# Side-chain recognition between a minibinder and mycothiol acetyltransferase

The target, mycothiol acetyltransferase from Vibrionales (possibly a single domain of it): MQIRNAKVTDISSILELSMQINRQHHLGAPMVFAPASHGLADSEEYWLGLMLDPVGTFLVAVDAQQVVGFLVGKVTQNKGVSFIQSHKIARVNTIVVNDQVQSQGVGKALMKSFNQWAQASGAIELRLEVMEFNQQAKGFYESLGMETQSRTMSMRFEEN

The starting minibinder, of 83 residues: GIPKYAKMVVKEFMKELEELDSKLEKLSLEEFAEEFKENDLKNLKNYYENAVEVFEDEPELKEFLERFKKIYEKYKKLREKVQ

Modelled complex:
Amino acid sequence: MQIRNAKVTDISSILELSMQINRQHHLGAPMVFAPASHGLADSEEYWLGLMLDPVGTFLVAVDAQQVVGFLVGKVTQNKGVSFIQSHKIARVNTIVVNDQVQSQGVGKALMKSFNQWAQASGAIELRLEVMEFNQQAKGFYESLGMETQSRTMSMRFEEN
Amino acid sequence: GIPKYAKMVVKEFMKELEELDSKLEKLSLEEFAEEFKENDLKNLKNYYENAVEVFEDEPELKEFLERFKKIYEKYKKLREKVQ
């Protein structure tokens, strides 16, 4: 299993993997996420744009010539407000591992490579968001040493 | 060959790159030093390097990558003059 930078020819595999996570989000939080669908007009352009982001990195995990996972993230710095820390923060946008190869260390290898890139880019902190319903992902991130920093609370108003 | 949407993204990116080149090319050295700082050069370098990684195996995009390299190297050299 190899971790490398994404290429334009990886887009179809990335789309298929992204549909996996989109389905998980809809099933886990249907009031927030619409059903996953194939062939969304701008999906390829979205992922290709992230591959070109000058402050980001787009990593793929390849096993036996098959893309089995990916991670895309970036390093950013807050500016313009004196009461907020201004250090560089690495942010994971998306990490997906093919359902059929979970527990083979693919997610850990992707995160390790991202962390190395992020630290080389000057980040001193790693952040990501995970939905509360996704207990497996939360367990994975905790096993890497991550802790909850904040919670997003929500309440729907009833329709009458 | 590469997908149609990738050609469209590259075309838009090339348009933005040529607009940047046109804007910077007409500046005096003093104006350039204010408008295009070390961080801007770092971002342009990263854009170029990412484009190479993503597209290097695509012969249809060779001309794009060569033009991008020329623009990057032009403003790298100009940045060196204003240090």

The site centred on a hydrophobic patch formed by target V8, I11, L48, M51 and L52. Around it lay the target's acidic E44 and E45, its basic K7 and K88, and a loop running from D53 to V55. The binder approached with helix 1, helix 3 and the loop after helix 3.

All structures and outcomes here were predictions, with no measured affinity behind them. Each round mutated the parent, meaning the best design up to that point, and was judged against it.

## Helix 3 and the hydrophobic patch

Round 1 changed E to S at position 53, in binder helix 3, where the glutamate had made a backbone hydrogen bond to target K7. Predicted affinity rose, and the variant became the parent. S53 only grazed target N5, A6 and K7, and binder Y47 lost its contact with target L52, so the contacts did not explain the gain.

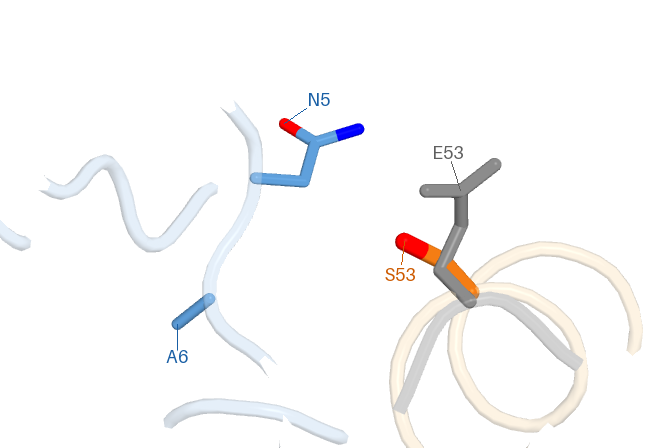
E to S at position 53, with the old side chain in gray, the new one in orange, and target N5 and A6 in blue. Each close-up shows one of several predicted models, with close polar atoms joined by dashes; some don't hold up in repeat predictions, and the text doesn't count them.

Round 2 combined N to D at position 46 with V to Y at position 54, both in helix 3. N46 had rested on target P54 and hydrogen-bonded to its backbone. V54 had nestled among target V8, M51 and L52, sharing a main-chain hydrogen bond with V8. The variant scored far below the parent and could not be placed reliably on the target. Aspartate lacks asparagine's side-chain hydrogen-bond donor, and tyrosine may have been too large for the patch; either could have been responsible.

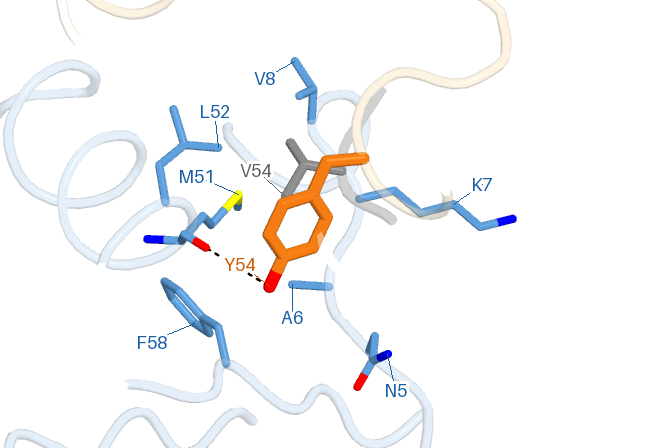
V to Y at position 54, with target residues including V8, M51 and L52.

Round 3 changed F to W at position 13, where the phenylalanine of helix 1 had leaned on target L52. Computed binding went down sharply. W13 still lay against L52, leaving the loss unexplained by contacts, although the larger ring might have strained the binder's own packing.

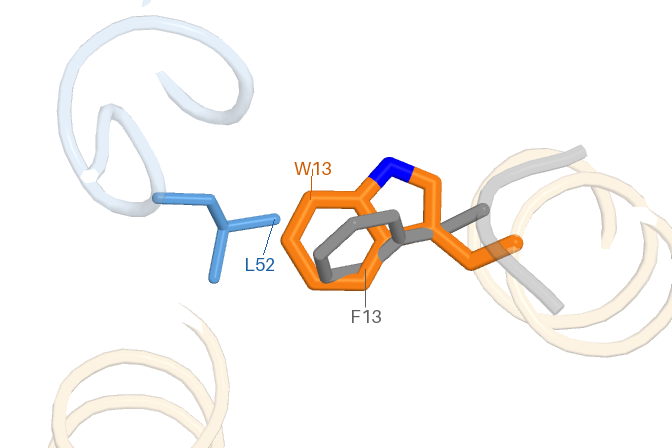
F to W at position 13, beside target L52.

In round 4 the mutation was F to V at position 55, a helix 3 residue whose ring had covered target V8, L48 and L52. Predicted affinity fell steeply. No dependable bound structure emerged, but valine was probably too short to span the same hydrophobic surface.

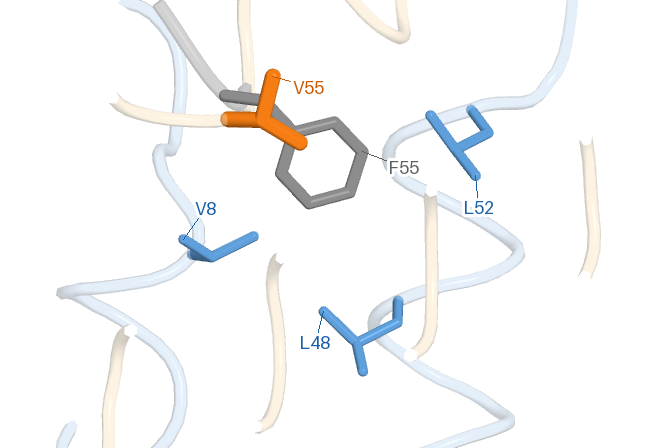
F to V at position 55, facing target V8, L48 and L52.

## Helix 1 and the target loop around P54

Round 5 paired A to V at position 6, in helix 1, with Y to Q at position 47, in helix 3. A6 had scarcely reached target V8 and L48, while Y47 had lain against target P54. The pair outperformed the parent in silico and was carried forward. V6 now packed against V8 and L48, and Q47 kept the P54 contact while hydrogen-bonding to the backbone of target L52. Binder N46 and N50 gained hydrogen bonds to the backbone of target G56, and binder S53 gained one to target N5, although N50 no longer pressed on L52. Fuller packing and better backbone recognition may both have helped, but their contributions could not be separated.

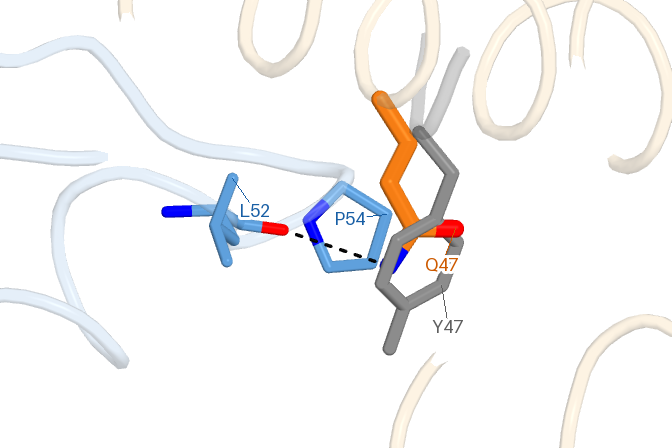
Y to Q at position 47, with target L52 and P54.

Round 6 changed Y to Q at position 5, where the helix 1 tyrosine had stretched across target I11, E44, E45 and L48. The mutation was predicted to impair binding. Q5 merely brushed E44, and the binder's hydrogen bonds to target L52 and G56 disappeared. The broad ring had probably helped to seat the whole binder.

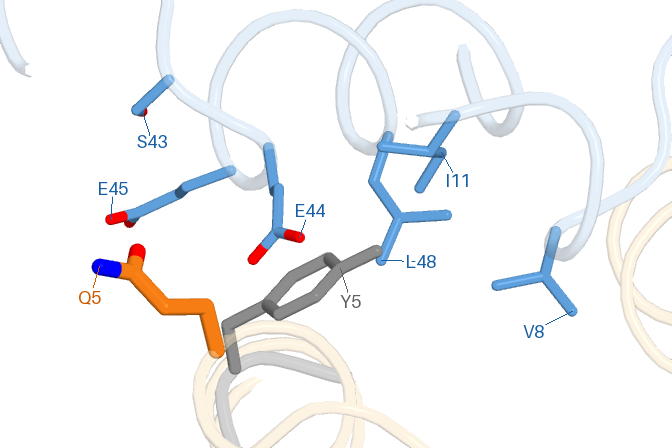
Y to Q at position 5, with target residues including I11, E44, E45 and L48.

Round 7 made two mutations, N to K at position 46 and S to E at position 53. N46 had hydrogen-bonded to the backbone of target P54 and G56, and S53 to target N5. The variant underperformed the parent by a wide margin in silico. E53 preserved the N5 bond, whereas K46 only rested against P54; binder Q47 and N50 also lost their bonds to target L52 and G56, respectively. Lysine probably fitted the loop poorly, but the return to glutamate, disfavored in round 1, may have shared the cost.

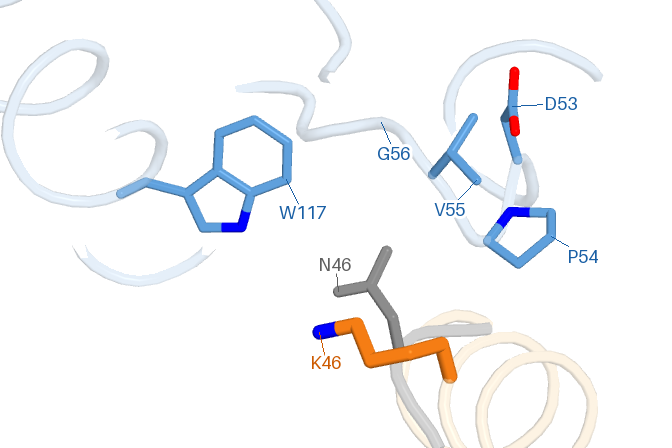
N to K at position 46, near target D53 to G56 and W117.

Round 8 joined V to K at position 9 with N to W at position 46. V9, in helix 1, had touched target E45 and L48, while N46 had held the backbone at target P54 and G56. Computed binding went far down, and the binder's position became uncertain. A charge beside L48 and a bulky ring in place of a small amide were both plausible causes.

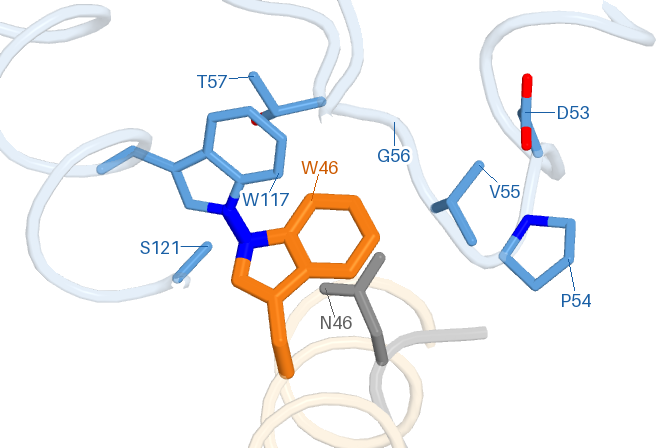
N to W at position 46, with target residues including P54, G56 and W117.

Round 9 altered helix 3 with Q to N at position 47 and A to L at position 51. Q47 had contacted target P54 and the backbone of L52, a residue that A51 only just reached. The design scored well below the parent, with no trustworthy model of the complex. The shorter amide may have fallen short of its partner, or leucine may have crowded a close approach.

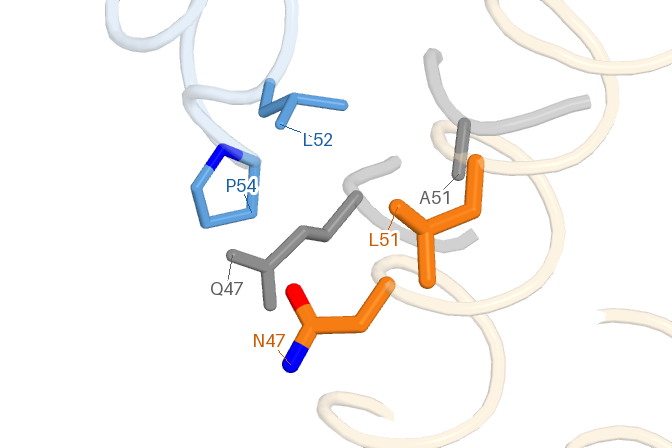
Q to N at position 47 and A to L at position 51, opposite target L52 and P54.

## The edge of the patch and its charged rim

Round 10 brought M to K at position 8, in helix 1, and E to I at position 58, in the loop after helix 3. M8 had lightly touched target E45, and E58 had rested on target V8. Predicted affinity was essentially unchanged, so the parent stayed. K8 formed a salt bridge with E45 and I58 kept the V8 contact, but binder V6 left V8 and binder S53 lost its bond to target N5. Gains and losses may have cancelled.

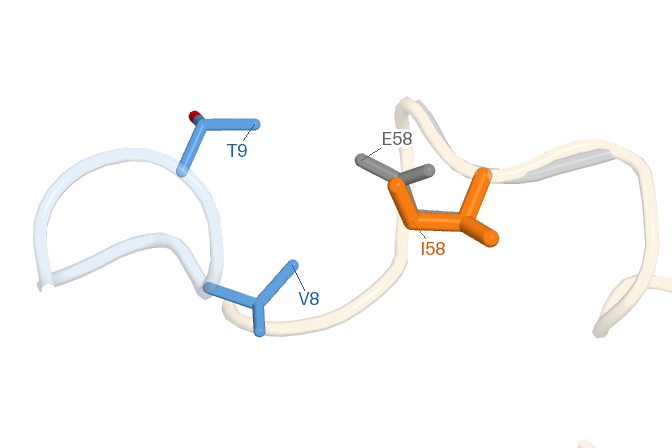
E to I at position 58, beside target V8 and T9.

Round 11 changed V to L at position 6, where valine had bridged target V8 and L48. The variant scored below the parent. L6 retained only V8, and the hydrogen bonds to target L52 and G56 were lost, though binder E56 gained a salt bridge to target K7. The longer side chain probably shifted how the binder sat.

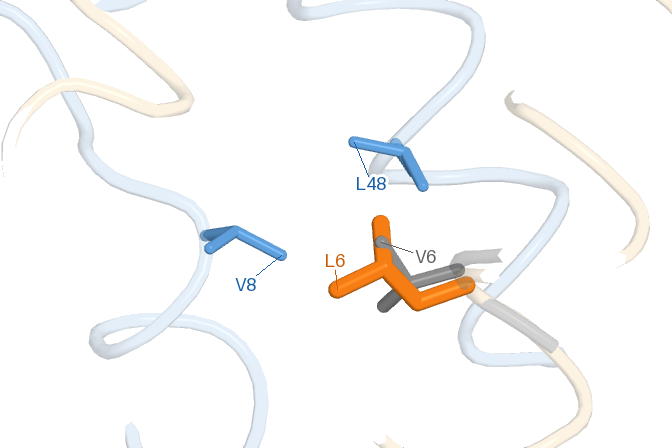
V to L at position 6, with target V8 and L48.

Round 12 combined M to K at position 8 with N to D at position 39, in helix 3. The old residues had made only glancing contact, M8 with target E45 and N39 with target K88. Computed binding went up, and both mutations entered the parent. K8 and D39 each formed a salt bridge with that same neighbor, suggesting a benefit from matching charges at the rim. Neither was tested alone, and round 10 could not settle the credit because position 58 had also changed there.

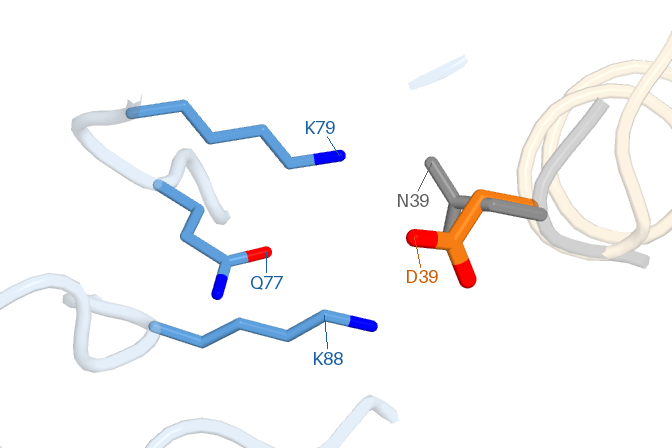
N to D at position 39, near target Q77, K79 and K88.

Round 13 changed N to I at position 43, a helix 3 site that had skimmed target P54 and V55. The variant scored about level with the parent and was not retained. I43 packed against P54, but the bridge to target K88, the hydrogen bond to target L52 and the contact of binder Y5 with target E45 were lost. The new packing may have offset these losses, or they may have mattered little.

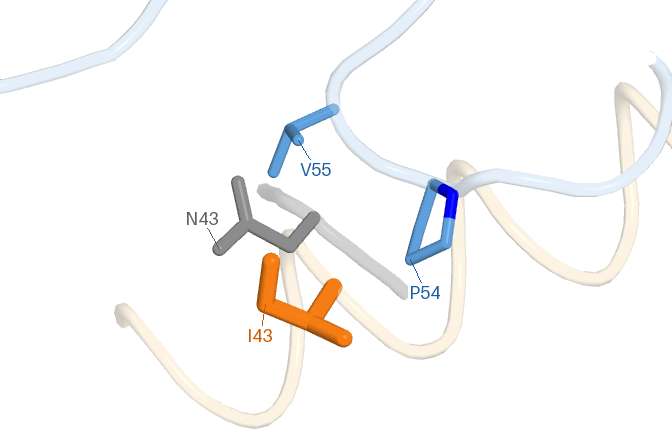
N to I at position 43, beside target P54 and V55.

Round 14 paired D to A at position 39 with A to L at position 51. D39 had formed the salt bridge to target K88, and A51 had sat just within reach of target L52. Predicted affinity fell markedly. A39 had no lasting target contact, and although L51 and binder F13 now pressed on L52, binder Y5, V6 and N46 each lost contacts. Since the bridge had vanished without net cost in round 13, and L51 had also featured in round 9, crowding by leucine seemed the likelier cause, though unproven.

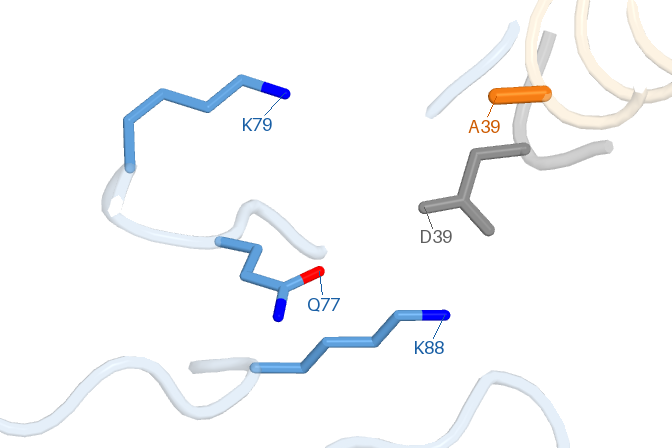
D to A at position 39, with target Q77, K79 and K88.

## The polar face of helix 3 and its neighbors

Round 15 introduced D to N at position 39 and N to Q at position 46, replacing the partners of target K88 and of the target backbone at P54 and G56. The variant underperformed in silico. N39 made no persistent contact, and Q46 touched P54 without hydrogen-bonding. Binder Q47 and N50 also let go of the backbone at target L52 and G56. An extra methylene may have misplaced the amide, and the missing charge may have added to the loss.

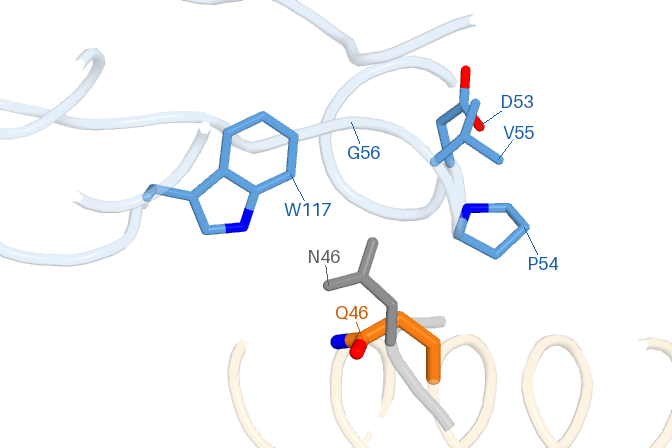
N to Q at position 46, facing target D53 to G56 and W117.

Round 16 combined V to K at position 6 with S to L at position 53. V6 had packed against target V8 and L48, and S53 had hydrogen-bonded to target N5. Together the mutations were predicted to impair binding severely. K6 kept only V8, L53 touched N5 without a hydrogen bond, and the salt bridge to target K88 was among the other losses. A charge on the hydrophobic patch and a nonpolar group at a polar site were both likely mismatches.

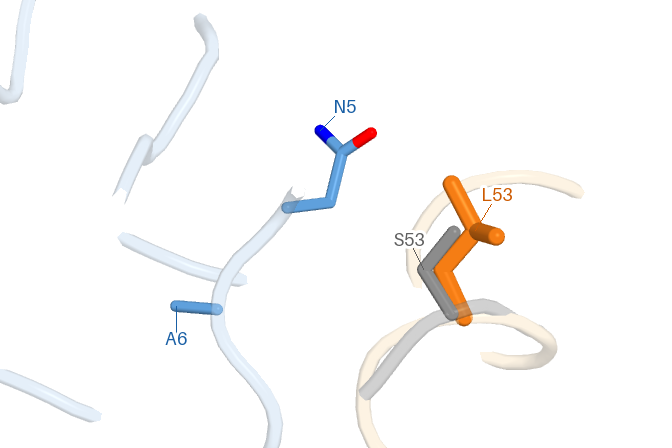
S to L at position 53, next to target N5 and A6.

Round 17 changed N to I at position 46 and N to S at position 50. These asparagines, a helical turn apart, had hydrogen-bonded to the target backbone, N46 at P54 and G56, and N50 at D53 and G56. Computed binding went down heavily. I46 simply lay against P54, and S50 hardly reached target M51 and L52. Isoleucine has no side-chain donor and serine was probably too short, which would have left the loop unsecured.

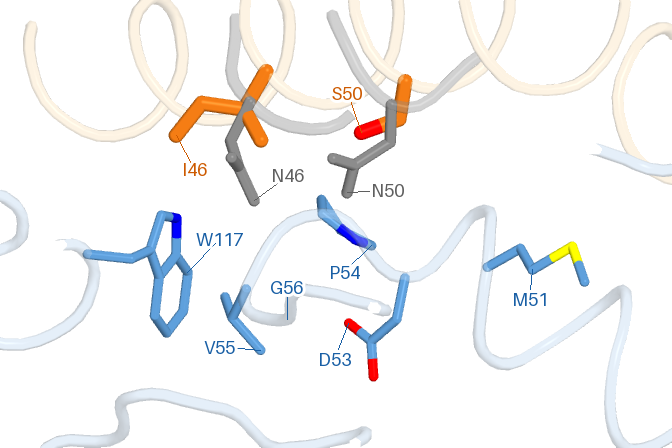
N to I at position 46 and N to S at position 50, with target residues including M51, D53, P54 and G56.

Round 18 coupled N to L at position 46 with E to D at position 56. N46 had bonded to target P54 and G56, while E56, in the binder's loop, had brushed target K7. The design scored below the parent. L46 kept only the packing against P54, D56 had no stable partner, and the hydrogen bond to target L52 and bridge to target K88 were lost. Leucine resembles asparagine in shape, so the result suggested that shape alone was insufficient, although D56 may have contributed.

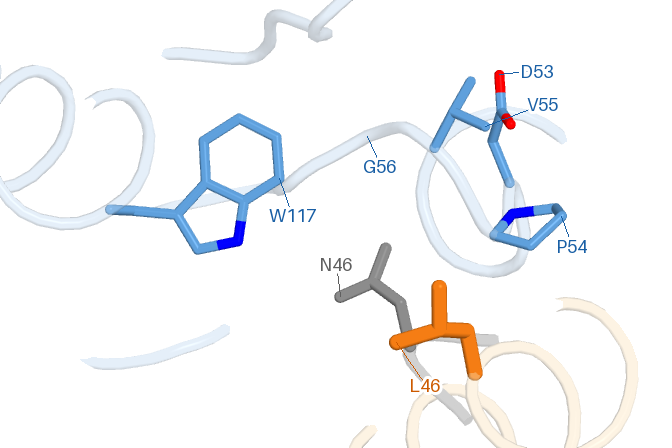
N to L at position 46, beside target D53 to G56 and W117.

## The interface as a whole

The best design came from round 12 and scored far above the start. It carried A to V at position 6, M to K at position 8, N to D at position 39, Y to Q at position 47 and E to S at position 53, and its interface was predicted with confidence.

Its sequence: GIPKYVKKVVKEFMKELEELDSKLEKLSLEEFAEEFKEDDLKNLKNQYENAVSVFEDEPELKEFLERFKKIYEKYKKLREKVQ

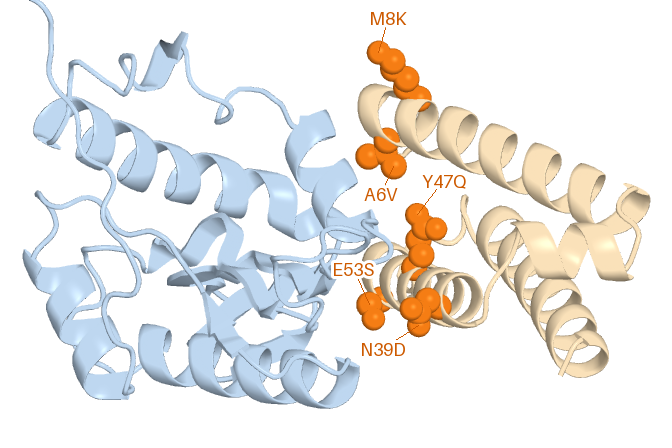
The final complex, with the target in pale blue, the binder in pale orange and the side chains that differ from the start as orange spheres.

The predictions favored a closely fitted hydrophobic cover over target V8, L48 and L52, with aromatic rings at binder positions 5 and 55 and valines at 6, 9 and 54. They disfavored shrinking either ring or adding bulk at 6 or 13. Larger residues at 51 and 54, and lysine at 6 or 9, also accompanied losses, though only in paired mutations.

Along the target backbone from L52 to G56, the predictions favored amides of the right reach: binder N46, Q47 and N50. Every variant that replaced N46 scored lower, although each carried a second mutation. At binder position 53, a small polar serine was preferred to glutamate.

At the rim, the favored design set binder K8, D39 and D57 against the opposite charges of target E45, K88 and K7. An added salt bridge did not guarantee higher predicted affinity, however, and the predictions favored charge pairing when it left the hydrophobic cover and the backbone hydrogen bonds in place.